# Fitting a Nanobody to a Diguanylate Cyclase Domain

The nanobody covered a patch of helices and adjoining loops on a diguanylate cyclase domain-containing protein from Klebsiella pneumoniae. This surface mixed exposed hydrophobic side chains with charged and polar ones.

Target sequence: LLLNEAGPGSCFAIAVFDLDRFKAVNDTLGHQIGDRLLERVADRLRSLLGDAGLCGRLGGDEFAIVLSHAVDGERVHAVAQRVIAGLSQPYAVDHHTLYIGATCP

Starting nanobody (VHH): QVQLVESGGGLVRTGGSLRLSCAASGSTFSTQIFKWYRQAPGLQREWIATIYSDGFTLYASSVEGRFTGSRENEETVYLYLNNLEPEDTAVYYCEVDDIILDKSYWGQGTQVTVSS

Here is the predicted structure of the unmutated complex.
């Protein structure tokens, strides 16, 4: 779900990401591990975006970013691809190394 | 431990160009993301550019079209500063994030001064 508005003195874009296989993590390793994984995902997303925009969790396994710089569709897509790649890297949660993916609809 | 060293700053005239470099030493990870910031006296630090692990670079609106970021390898990035104006005068900092270890590292900065 992408929204791009042009207005006086402001322009932004929104991208939404879903985590692949998050339910399987909860089902296999329990909700405490799943919740800690979500914390790691949030931290990583902040690193991937930095000060280029804002990021946050929408609920469940959905995350969003808001870009305020270079907000044309091609650059938003390019950033989203890099966020997907970064979020798909392994996570260390307690004694587990977890591999999940991310999708931007 | 990762250490970052920026270089390439200096004094240039309005309209001039410089190439800044940032070299990371220590442990190297293929998922490192480099970022450039600048800070003029009395102002808050300003994000300039993000260089992803594959070299794709995102720019702040204030510098797009004039500055170009590039990645030489996993340890070294450049920032090409073109058509410099006096308001570009600042200390330029490099920052790297290791997204797997969830750690960030900063350099000491390199001074860029643009004379009119």
């Amino acid at each position: 779900l992408l929204l791009n508005e042009a207005g006086p003195g402001s322009c932004f874009a929104i991208a939404v990401f879903d985590l692949d296989r998050f339910k399987a993590v909860n089902d296999t390793l329990g909700h405490q591990i799943g919740d800690r994984l979500l914390e790691r995902v949030a931290d990583r997303l902040r690193s991937l975006l930095g000060d280029a925009g804002l990021c946050g969790r929408l609920g469940g396994d959905e995350f969003a970013i808001v870009l305020s710089h270079a907000v044309d569709g091609e650059r938003v897509h390019a950033v989203a691809q890099r966020v997907i790649a970064g979020l798909s890297q392994p996570y260390a949660v307690d004694h587990h190394t977890l591999y999940i993916g991310a999708t931007c609809p | 431990q990762v250490q970052l060293v920026e270089s390439g700053g200096g004094l240039v005239r309005t309209g001039g160009s410089l190439r800044l470099s940032c070299a990371a030493s220590g442990s190297t990870f293929s998922t490192q993301i480099f970022k450039w910031y600048r800070q003029a006296p009395g102002l808050q630090r300003e994000w300039i550019a993000t260089i992803y692990s594959d070299g794709f670079t995102l720019y702040a609106s204030s510098v797009e079209g004039r500055f170009t970021g590039s990645r030489e390898n996993e340890e070294t990035v450049y920032l090409y500063l073109n058509n410099l104006e006096p308001e570009d005068t600042a200390v330029y900092y490099c920052e790297v994030d290791d997204i797997i270890l969830d750690k960030s590292y900063w350099g000491q900065g390199t001074q860029v001064t643009v004379s009119s």

All structures and gains or losses in binding described here were computed, and none was measured. Numbering runs sequentially along each chain, without an antibody numbering scheme. Each mutant was built on and compared with the template, the best design so far; its changes were discarded unless it became the new template. Changes always refer to nanobody residues.

## 1. Positions 56 and 102

Phe56→Pro replaced a CDR2 ring lying against target Ala78, Val79 and Arg82, while Asp102→Thr removed a CDR3 negative charge near target Asp43. Predicted affinity fell sharply, and no binding pose could be assigned with confidence. Any relief of repulsion may have been outweighed by losing the ring and constraining the backbone with proline.

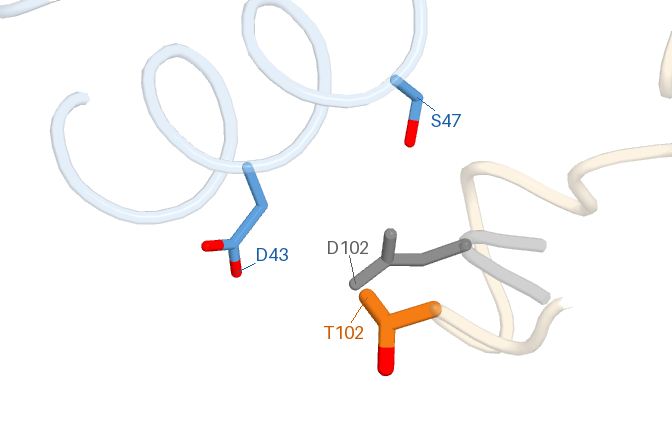
Asp102→Thr near target Asp43 and Ser47, overlaid on the template's pose, with the old side chain gray, the new one orange and target residues blue. Only one of the repeated predictions is pictured each time, with dashes for its possible hydrogen bonds; some don't hold up in repeat predictions, and the text doesn't count them.

## 2. Positions 32, 33 and 53

Ile33→Leu altered a CDR1 contact with target Leu48. Gln32→Ala and Ser53→Pro replaced residues with no consistent target partner. The mutant came out ahead in the prediction and became the template, carrying all three changes forward.

Leu33 still met target Leu48, and Ala32 and Pro53 stayed clear of the target. Some framework contacts disappeared, including the hydrogen bond from binder Tyr37 to target Asp51. The contacts did not explain the gain, and no single change could be credited.

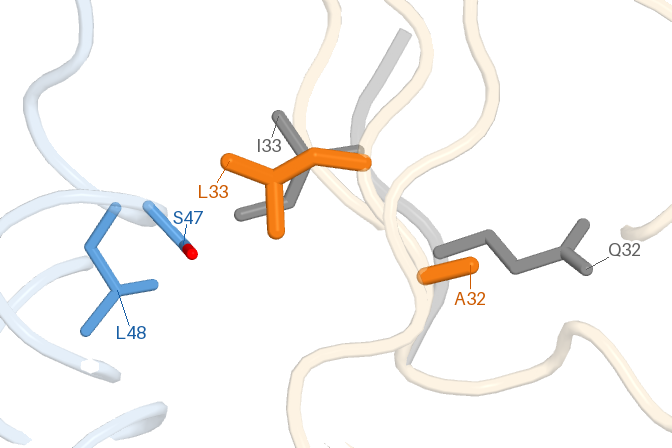
Ile33→Leu and Gln32→Ala, with target Ser47 and Leu48.

## 3. Positions 33 and 56

Leu33→His and Phe56→Gln put polar side chains where the template touched target Leu48 and the Ala78, Val79 and Arg82 patch, respectively. Predicted affinity decreased steeply, leaving no reliable pose. Polar groups are costly to bury without partners, which could have hurt at either site.

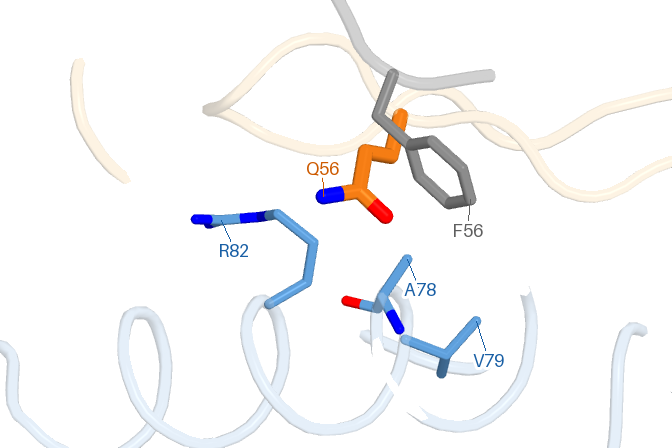
Phe56→Gln beside target Ala78, Val79 and Arg82.

## 4. Positions 52, 54 and 100

This mutant combined Tyr52→Gln, Asp54→Glu and Ile100→Trp. Tyr52 had hydrogen-bonded to the backbone of target Leu48 and leaned on target Arg82, Asp54 had formed a salt bridge with that arginine, and Ile100 had touched target Gln89. The trio was expected to reduce affinity greatly. Its pose was uncertain, so the lost ring, longer acid and added bulk all remained possible causes.

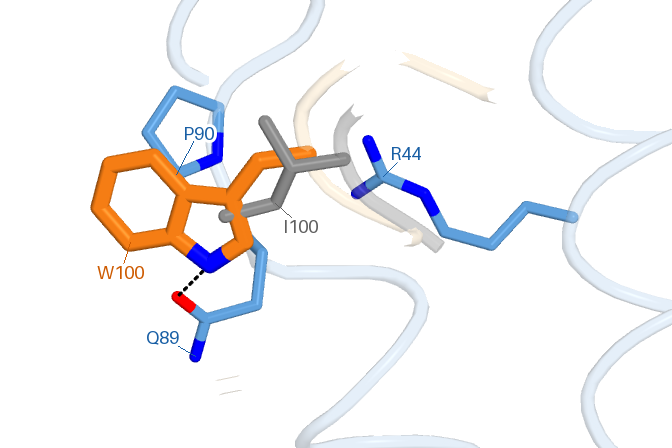
Ile100→Trp with target Arg44, Gln89 and Pro90.

## 5. Positions 33 and 58

Leu33→Trp enlarged the side chain facing target Leu48, and Leu58→Tyr the one against target Arg75 and Val79. The mutant came out behind in the prediction.

Trp33 additionally reached target Arg82 and Val83, and Tyr58 hydrogen-bonded to the target backbone at Ser68, His69 and Ala70. However, binder Tyr52 lost its hydrogen bond and Phe56 lost target Val79. The bigger rings may have made their contacts by displacing well-placed neighbors.

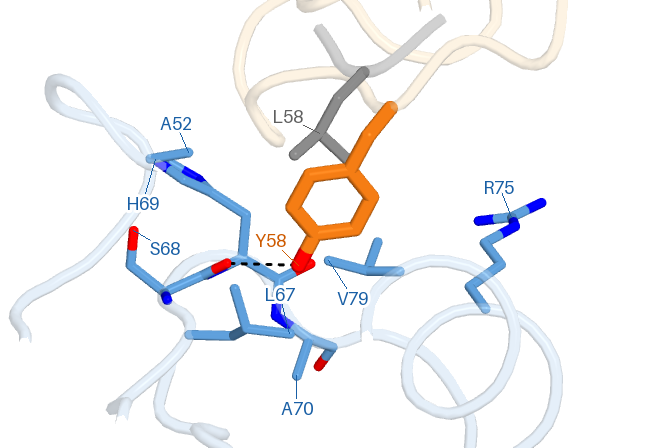
Leu58→Tyr amid target Ala52, Ser68, His69, Ala70 and Val79.

## 6. Positions 100 and 102

Ile100→Val trimmed the residue touching target Gln89, and Asp102→Phe removed the acid near target Asp43. Predicted affinity was essentially unchanged, so the template stayed. Val100 kept the contact, while Phe102 lay across target Arg40, Asp43 and Arg44. This charged surface perhaps offered little reward for a hydrophobic ring.

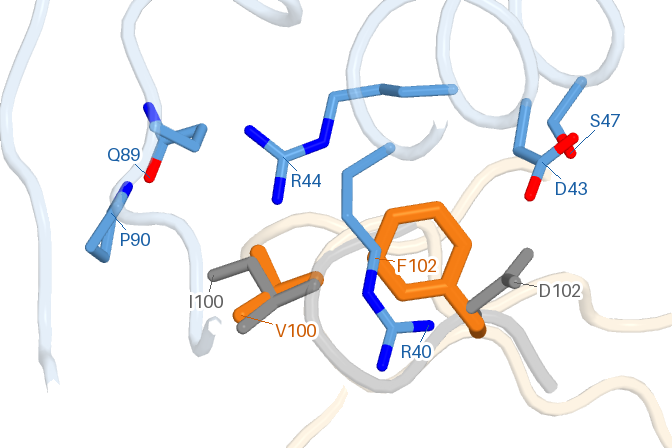
Ile100→Val and Asp102→Phe near target Arg40, Asp43, Arg44 and Gln89.

## 7. Positions 100 and 102 again

Ile100→Val, beside target Gln89, was now paired with Asp102→Glu, which lengthened the acid near target Asp43. Predicted affinity rose, and this mutant became the template with both changes.

Glu102 formed a salt bridge with target Arg40, Val100 kept Gln89, and binder Thr31 regained contact with that glutamine. Only position 102 distinguished this mutant from the previous one, favoring glutamate over phenylalanine. Its extra methylene relative to aspartate probably let the charge reach an attractive partner.

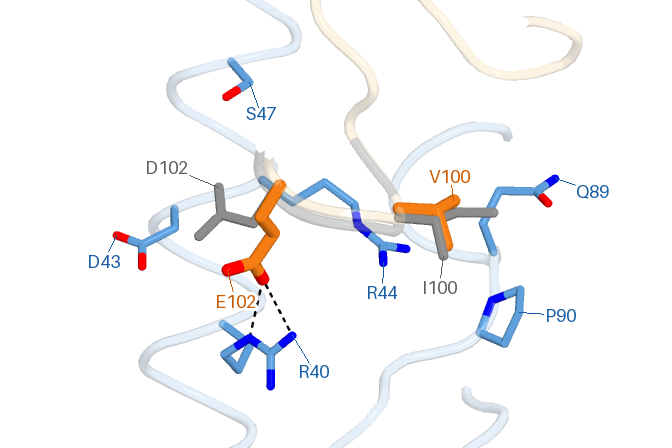
Ile100→Val and Asp102→Glu near target Arg40, Asp43 and Gln89.

## 8. Positions 56 and 59

Phe56→Glu introduced an acid over target Ala78, Val79 and Arg82, and Tyr59→Gln replaced a residue grazing target His69. The pair was expected to reduce affinity severely.

Glu56 formed a salt bridge with Arg82 but left Ala78 and Val79 behind. Gln59 stayed peripheral, and binder Ser61 and Glu64 lost target His69. A new ion pair was probably poor compensation for lost hydrophobic cover.

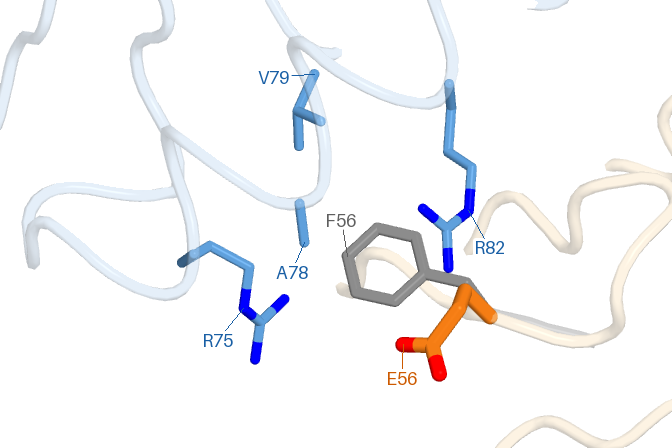
Phe56→Glu with target Arg75, Ala78, Val79 and Arg82.

## 9. Positions 52 and 97

Tyr52→Lys replaced the ring that linked target Arg82 and the Leu48 backbone, while Asp97→Tyr enlarged a residue brushing target Ser47. The prediction put this mutant far behind.

Tyr97 gained a hydrogen bond to Ser47. Lys52 kept the backbone bond but lost Arg82, whose positive charge may have repelled it. Hydrophobic contacts also slipped: binder Leu58 left target Val79, and Ile99 left target Leu48.

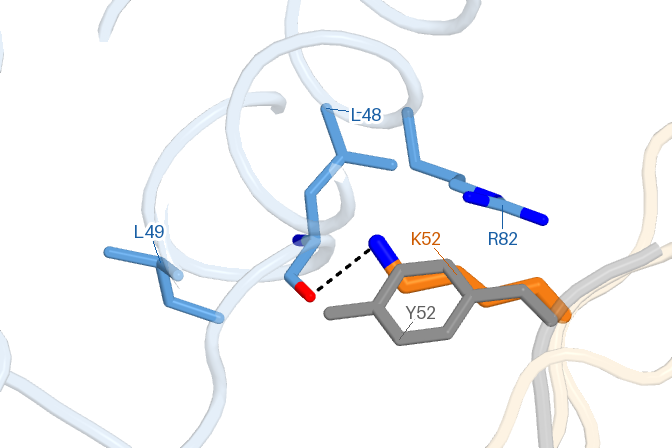
Tyr52→Lys beside target Leu48, Leu49 and Arg82.

## 10. Positions 54, 59 and 102

Asp54→Tyr and Glu102→Ser replaced the acids paired with target Arg82 and Arg40, respectively; Tyr59→Met altered the glancing contact with target His69. Predicted affinity fell a long way. None of the new residues held a target partner, and the pose shifted. Losing both salt bridges was a likely cause, though their shares could not be separated.

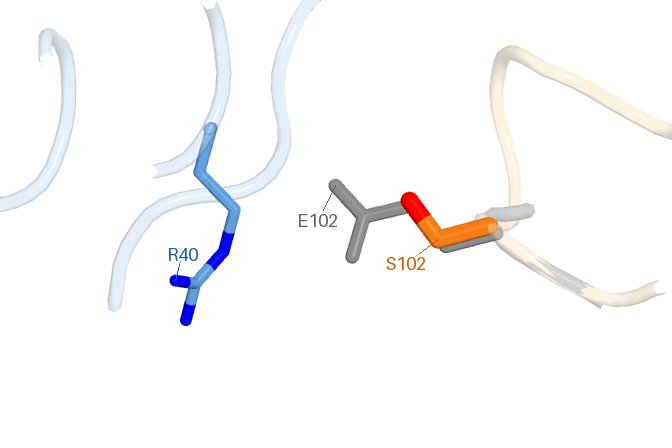
Glu102→Ser with target Arg40.

## 11. Positions 31, 33 and 52

Thr31→Gly, Leu33→Ser and Tyr52→Asp shrank side chains that had met target Gln89, Leu48, and both Leu48 and Arg82, respectively. A large decrease in affinity was predicted, without a dependable pose. The smaller residues probably left too little surface to cover Leu48 and its surroundings.

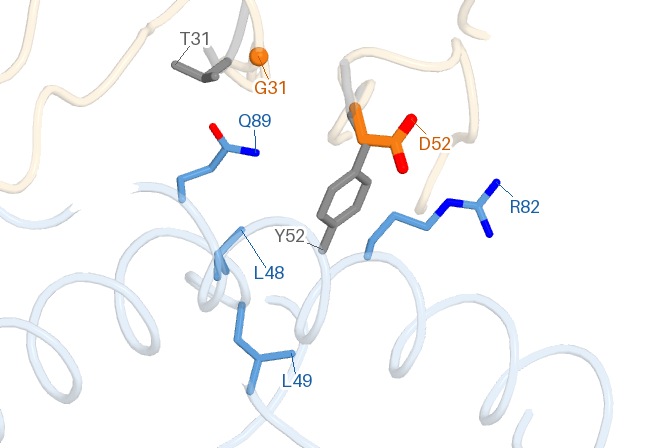
Tyr52→Asp and Thr31→Gly, overlaid on the template's pose, with target Leu48, Arg82 and Gln89.

## 12. Positions 52, 54 and 100

Tyr52→Glu and Asp54→Glu altered partners of target Arg82, the first also bonded to the Leu48 backbone. Val100→Glu added an acid at the contact with target Gln89. The mutant trailed by a wide margin in the prediction, and its placement was unresolved. Nearby arginines apparently did not guarantee a benefit from extra negative charge.

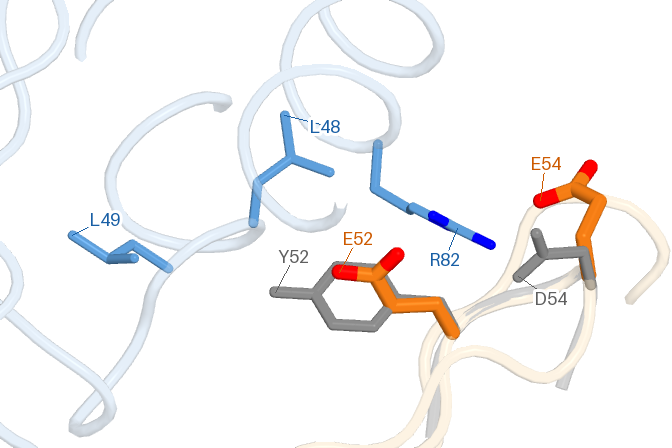
Tyr52→Glu and Asp54→Glu, overlaid on the template's pose, with target Leu48, Leu49 and Arg82.

## 13. Positions 33 and 58

Leu33→Phe added bulk against target Leu48, while Leu58→Val shortened the residue resting on target Val79. Predicted affinity dropped heavily. Phe33 touched target Ser47 and Leu48, but Val58 only skimmed target Ala52 and Val79, and binder Glu64 lost its hydrogen bond to target His69. Both replacements were hydrophobic, suggesting that shape mattered too.

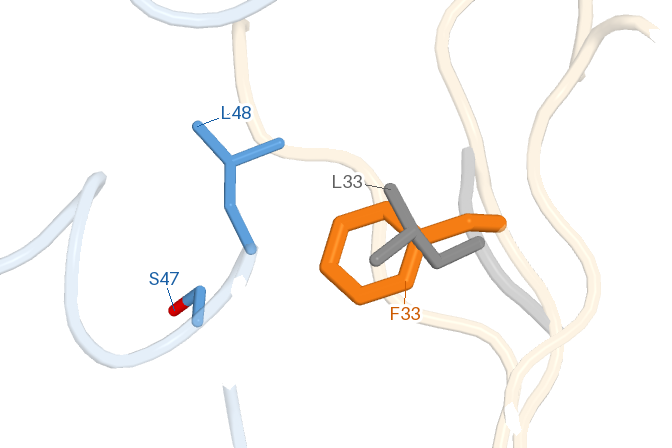
Leu33→Phe beside target Ser47 and Leu48.

## 14. Positions 32, 56 and 101

Phe56→Trp enlarged the ring over target Ala78, Val79 and Arg82. Ala32→Ser and Leu101→Glu involved residues with no regular target contact. The prediction was about level, and the template was retained. Trp56 preserved the ring's contacts and added target Arg75, while Ser32 and Glu101 remained unengaged. The patch seemed to accept a larger aromatic.

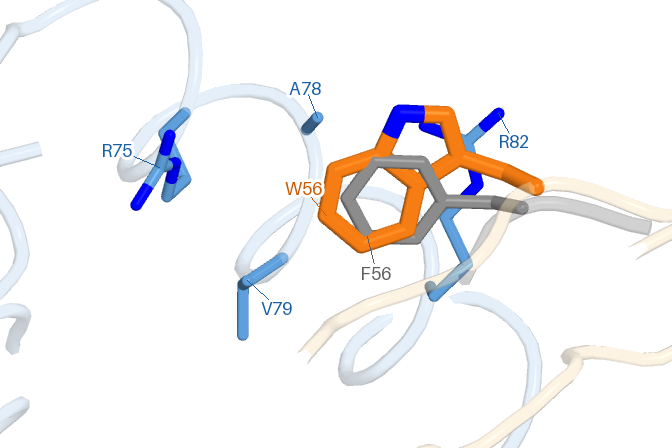
Phe56→Trp with target Arg75, Ala78, Val79 and Arg82.

## 15. Positions 52, 56 and 100

Phe56→Trp, over target Ala78, Val79 and Arg82, was combined with Tyr52→Asp and Val100→Gln. Tyr52 had engaged target Leu48 and Arg82, and Val100 target Gln89. Predicted affinity decreased drastically, and no trustworthy pose emerged. Since Trp56 had just been tolerated, suspicion fell on the other changes, especially the loss of tyrosine.

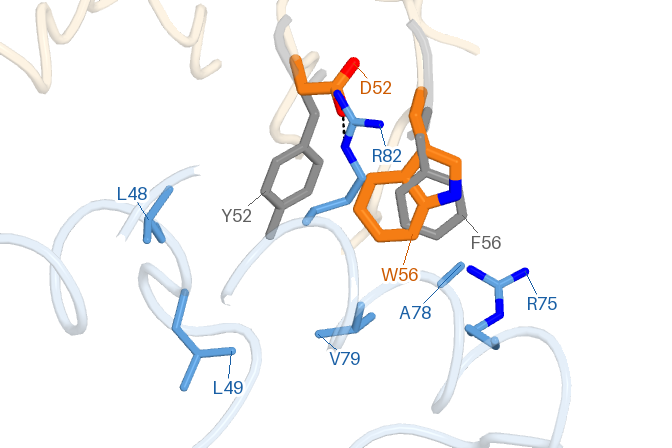
Phe56→Trp and Tyr52→Asp with target Leu48, Ala78, Val79 and Arg82.

## 16. Positions 33, 52 and 54

Leu33→Trp and Tyr52→Asn replaced partners of target Leu48, and Asp54→Asn neutralized the acid paired with target Arg82. These changes were expected to reduce affinity greatly. The pose was indeterminate, but amides could plausibly replace neither the tyrosine's flat surface nor the aspartate's charge.

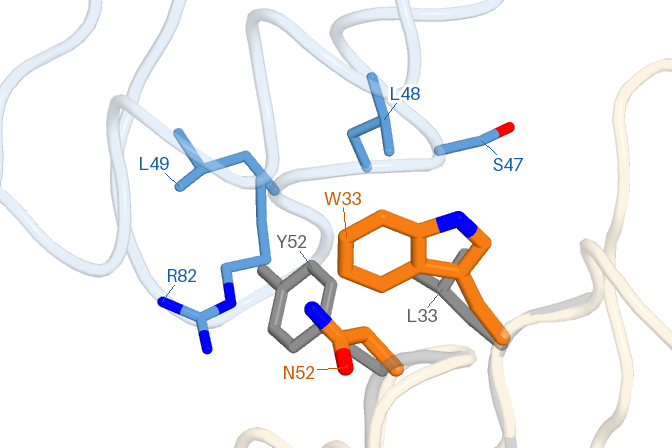
Leu33→Trp and Tyr52→Asn, overlaid on the template's pose, with target Ser47, Leu48 and Arg82.

## 17. Positions 28, 56 and 97

Thr28→Asp affected a residue without a target partner, Phe56→Trp the ring over target Ala78, Val79 and Arg82, and Asp97→Asn a faint contact with target Ser47. Predicted affinity held about steady, and the template stood.

Trp56 covered the same patch, Asp28 made no lasting contact and Asn97 remained marginal. Binder Thr31 lost target Gln89, and Ser61 and Glu64 lost target His69, hinting that these contacts were less important.

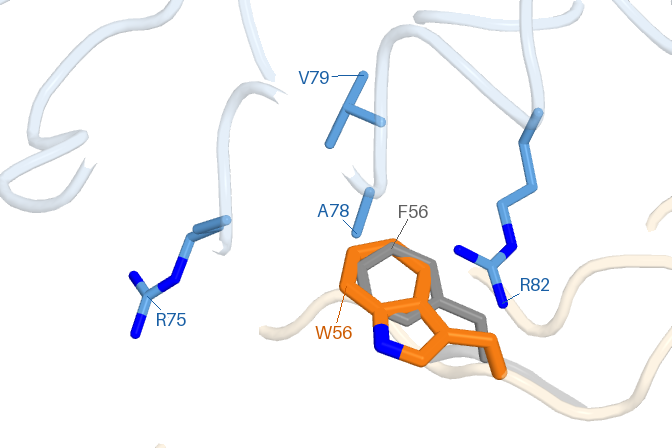
Phe56→Trp beside target Ala78, Val79 and Arg82.

## 18. Positions 33, 52 and 58

Leu33→Phe enlarged the contact with target Leu48, Tyr52→Arg replaced the ring beside target Arg82, and Leu58→Gly removed the side chain against target Val79. The mutant came out far behind in the prediction, with no convincing pose. Charge repulsion, crowding and lost hydrophobic contact could each have contributed.

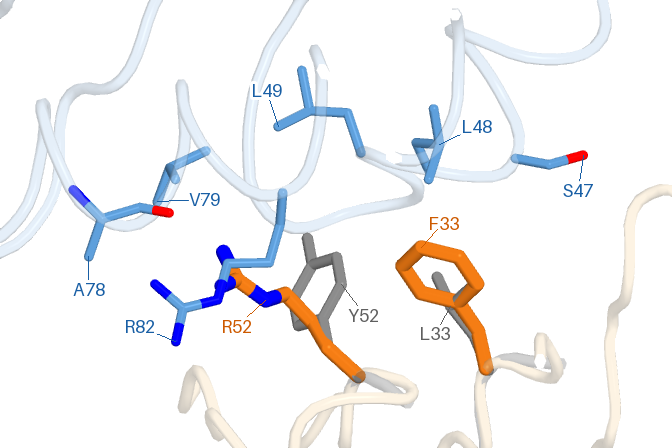
Tyr52→Arg and Leu33→Phe, overlaid on the template's pose, with target Leu48, Val79 and Arg82.

## The resulting design

Mutant 7 was the best overall, carrying Gln32→Ala, Ile33→Leu, Ser53→Pro, Ile100→Val and Asp102→Glu. It came out far ahead of the starting nanobody in the prediction, although confidence in its interface was only moderate.

Final sequence: QVQLVESGGGLVRTGGSLRLSCAASGSTFSTALFKWYRQAPGLQREWIATIYPDGFTLYASSVEGRFTGSRENEETVYLYLNNLEPEDTAVYYCEVDDIVLEKSYWGQGTQVTVSS

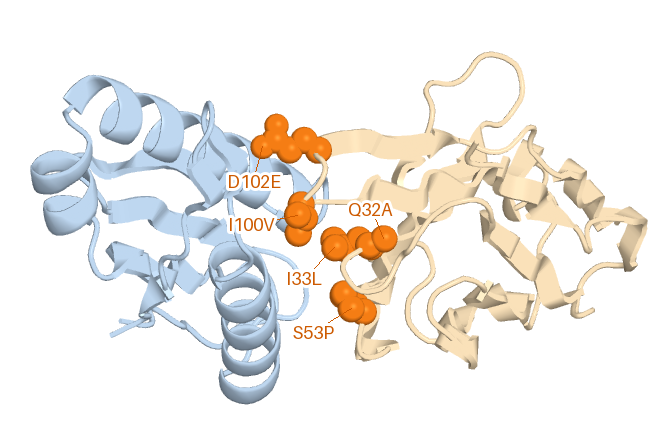
The final complex, with the target pale blue, the nanobody pale orange and side chains differing from the start as orange spheres.

## What the predictions favored on this target

The predictions favored close-fitting hydrophobic cover of two helical spots. Binder Leu33 and Ile99 covered target Leu48, while Leu58 and an aromatic at 56, phenylalanine or tryptophan, covered target Val79 and its surroundings. Between them, binder Tyr52 combined a hydrogen bond to the target backbone with a ring against target Arg82. Every mutant lacking it fared far worse, although each carried other changes too.

Acids were favored where they could reach an arginine without displacing a ring: binder Asp54 with target Arg82, and Glu102 with target Arg40. The untested framework residue Glu64 paired similarly with target Arg75. A compact branched side chain sufficed at binder position 100.

The predictions argued against polar or charged residues at binder positions 33 and 56, rings at 33, resizing Leu58, replacing Tyr52, and trading established hydrophobic contacts for extra hydrogen bonds or salt bridges.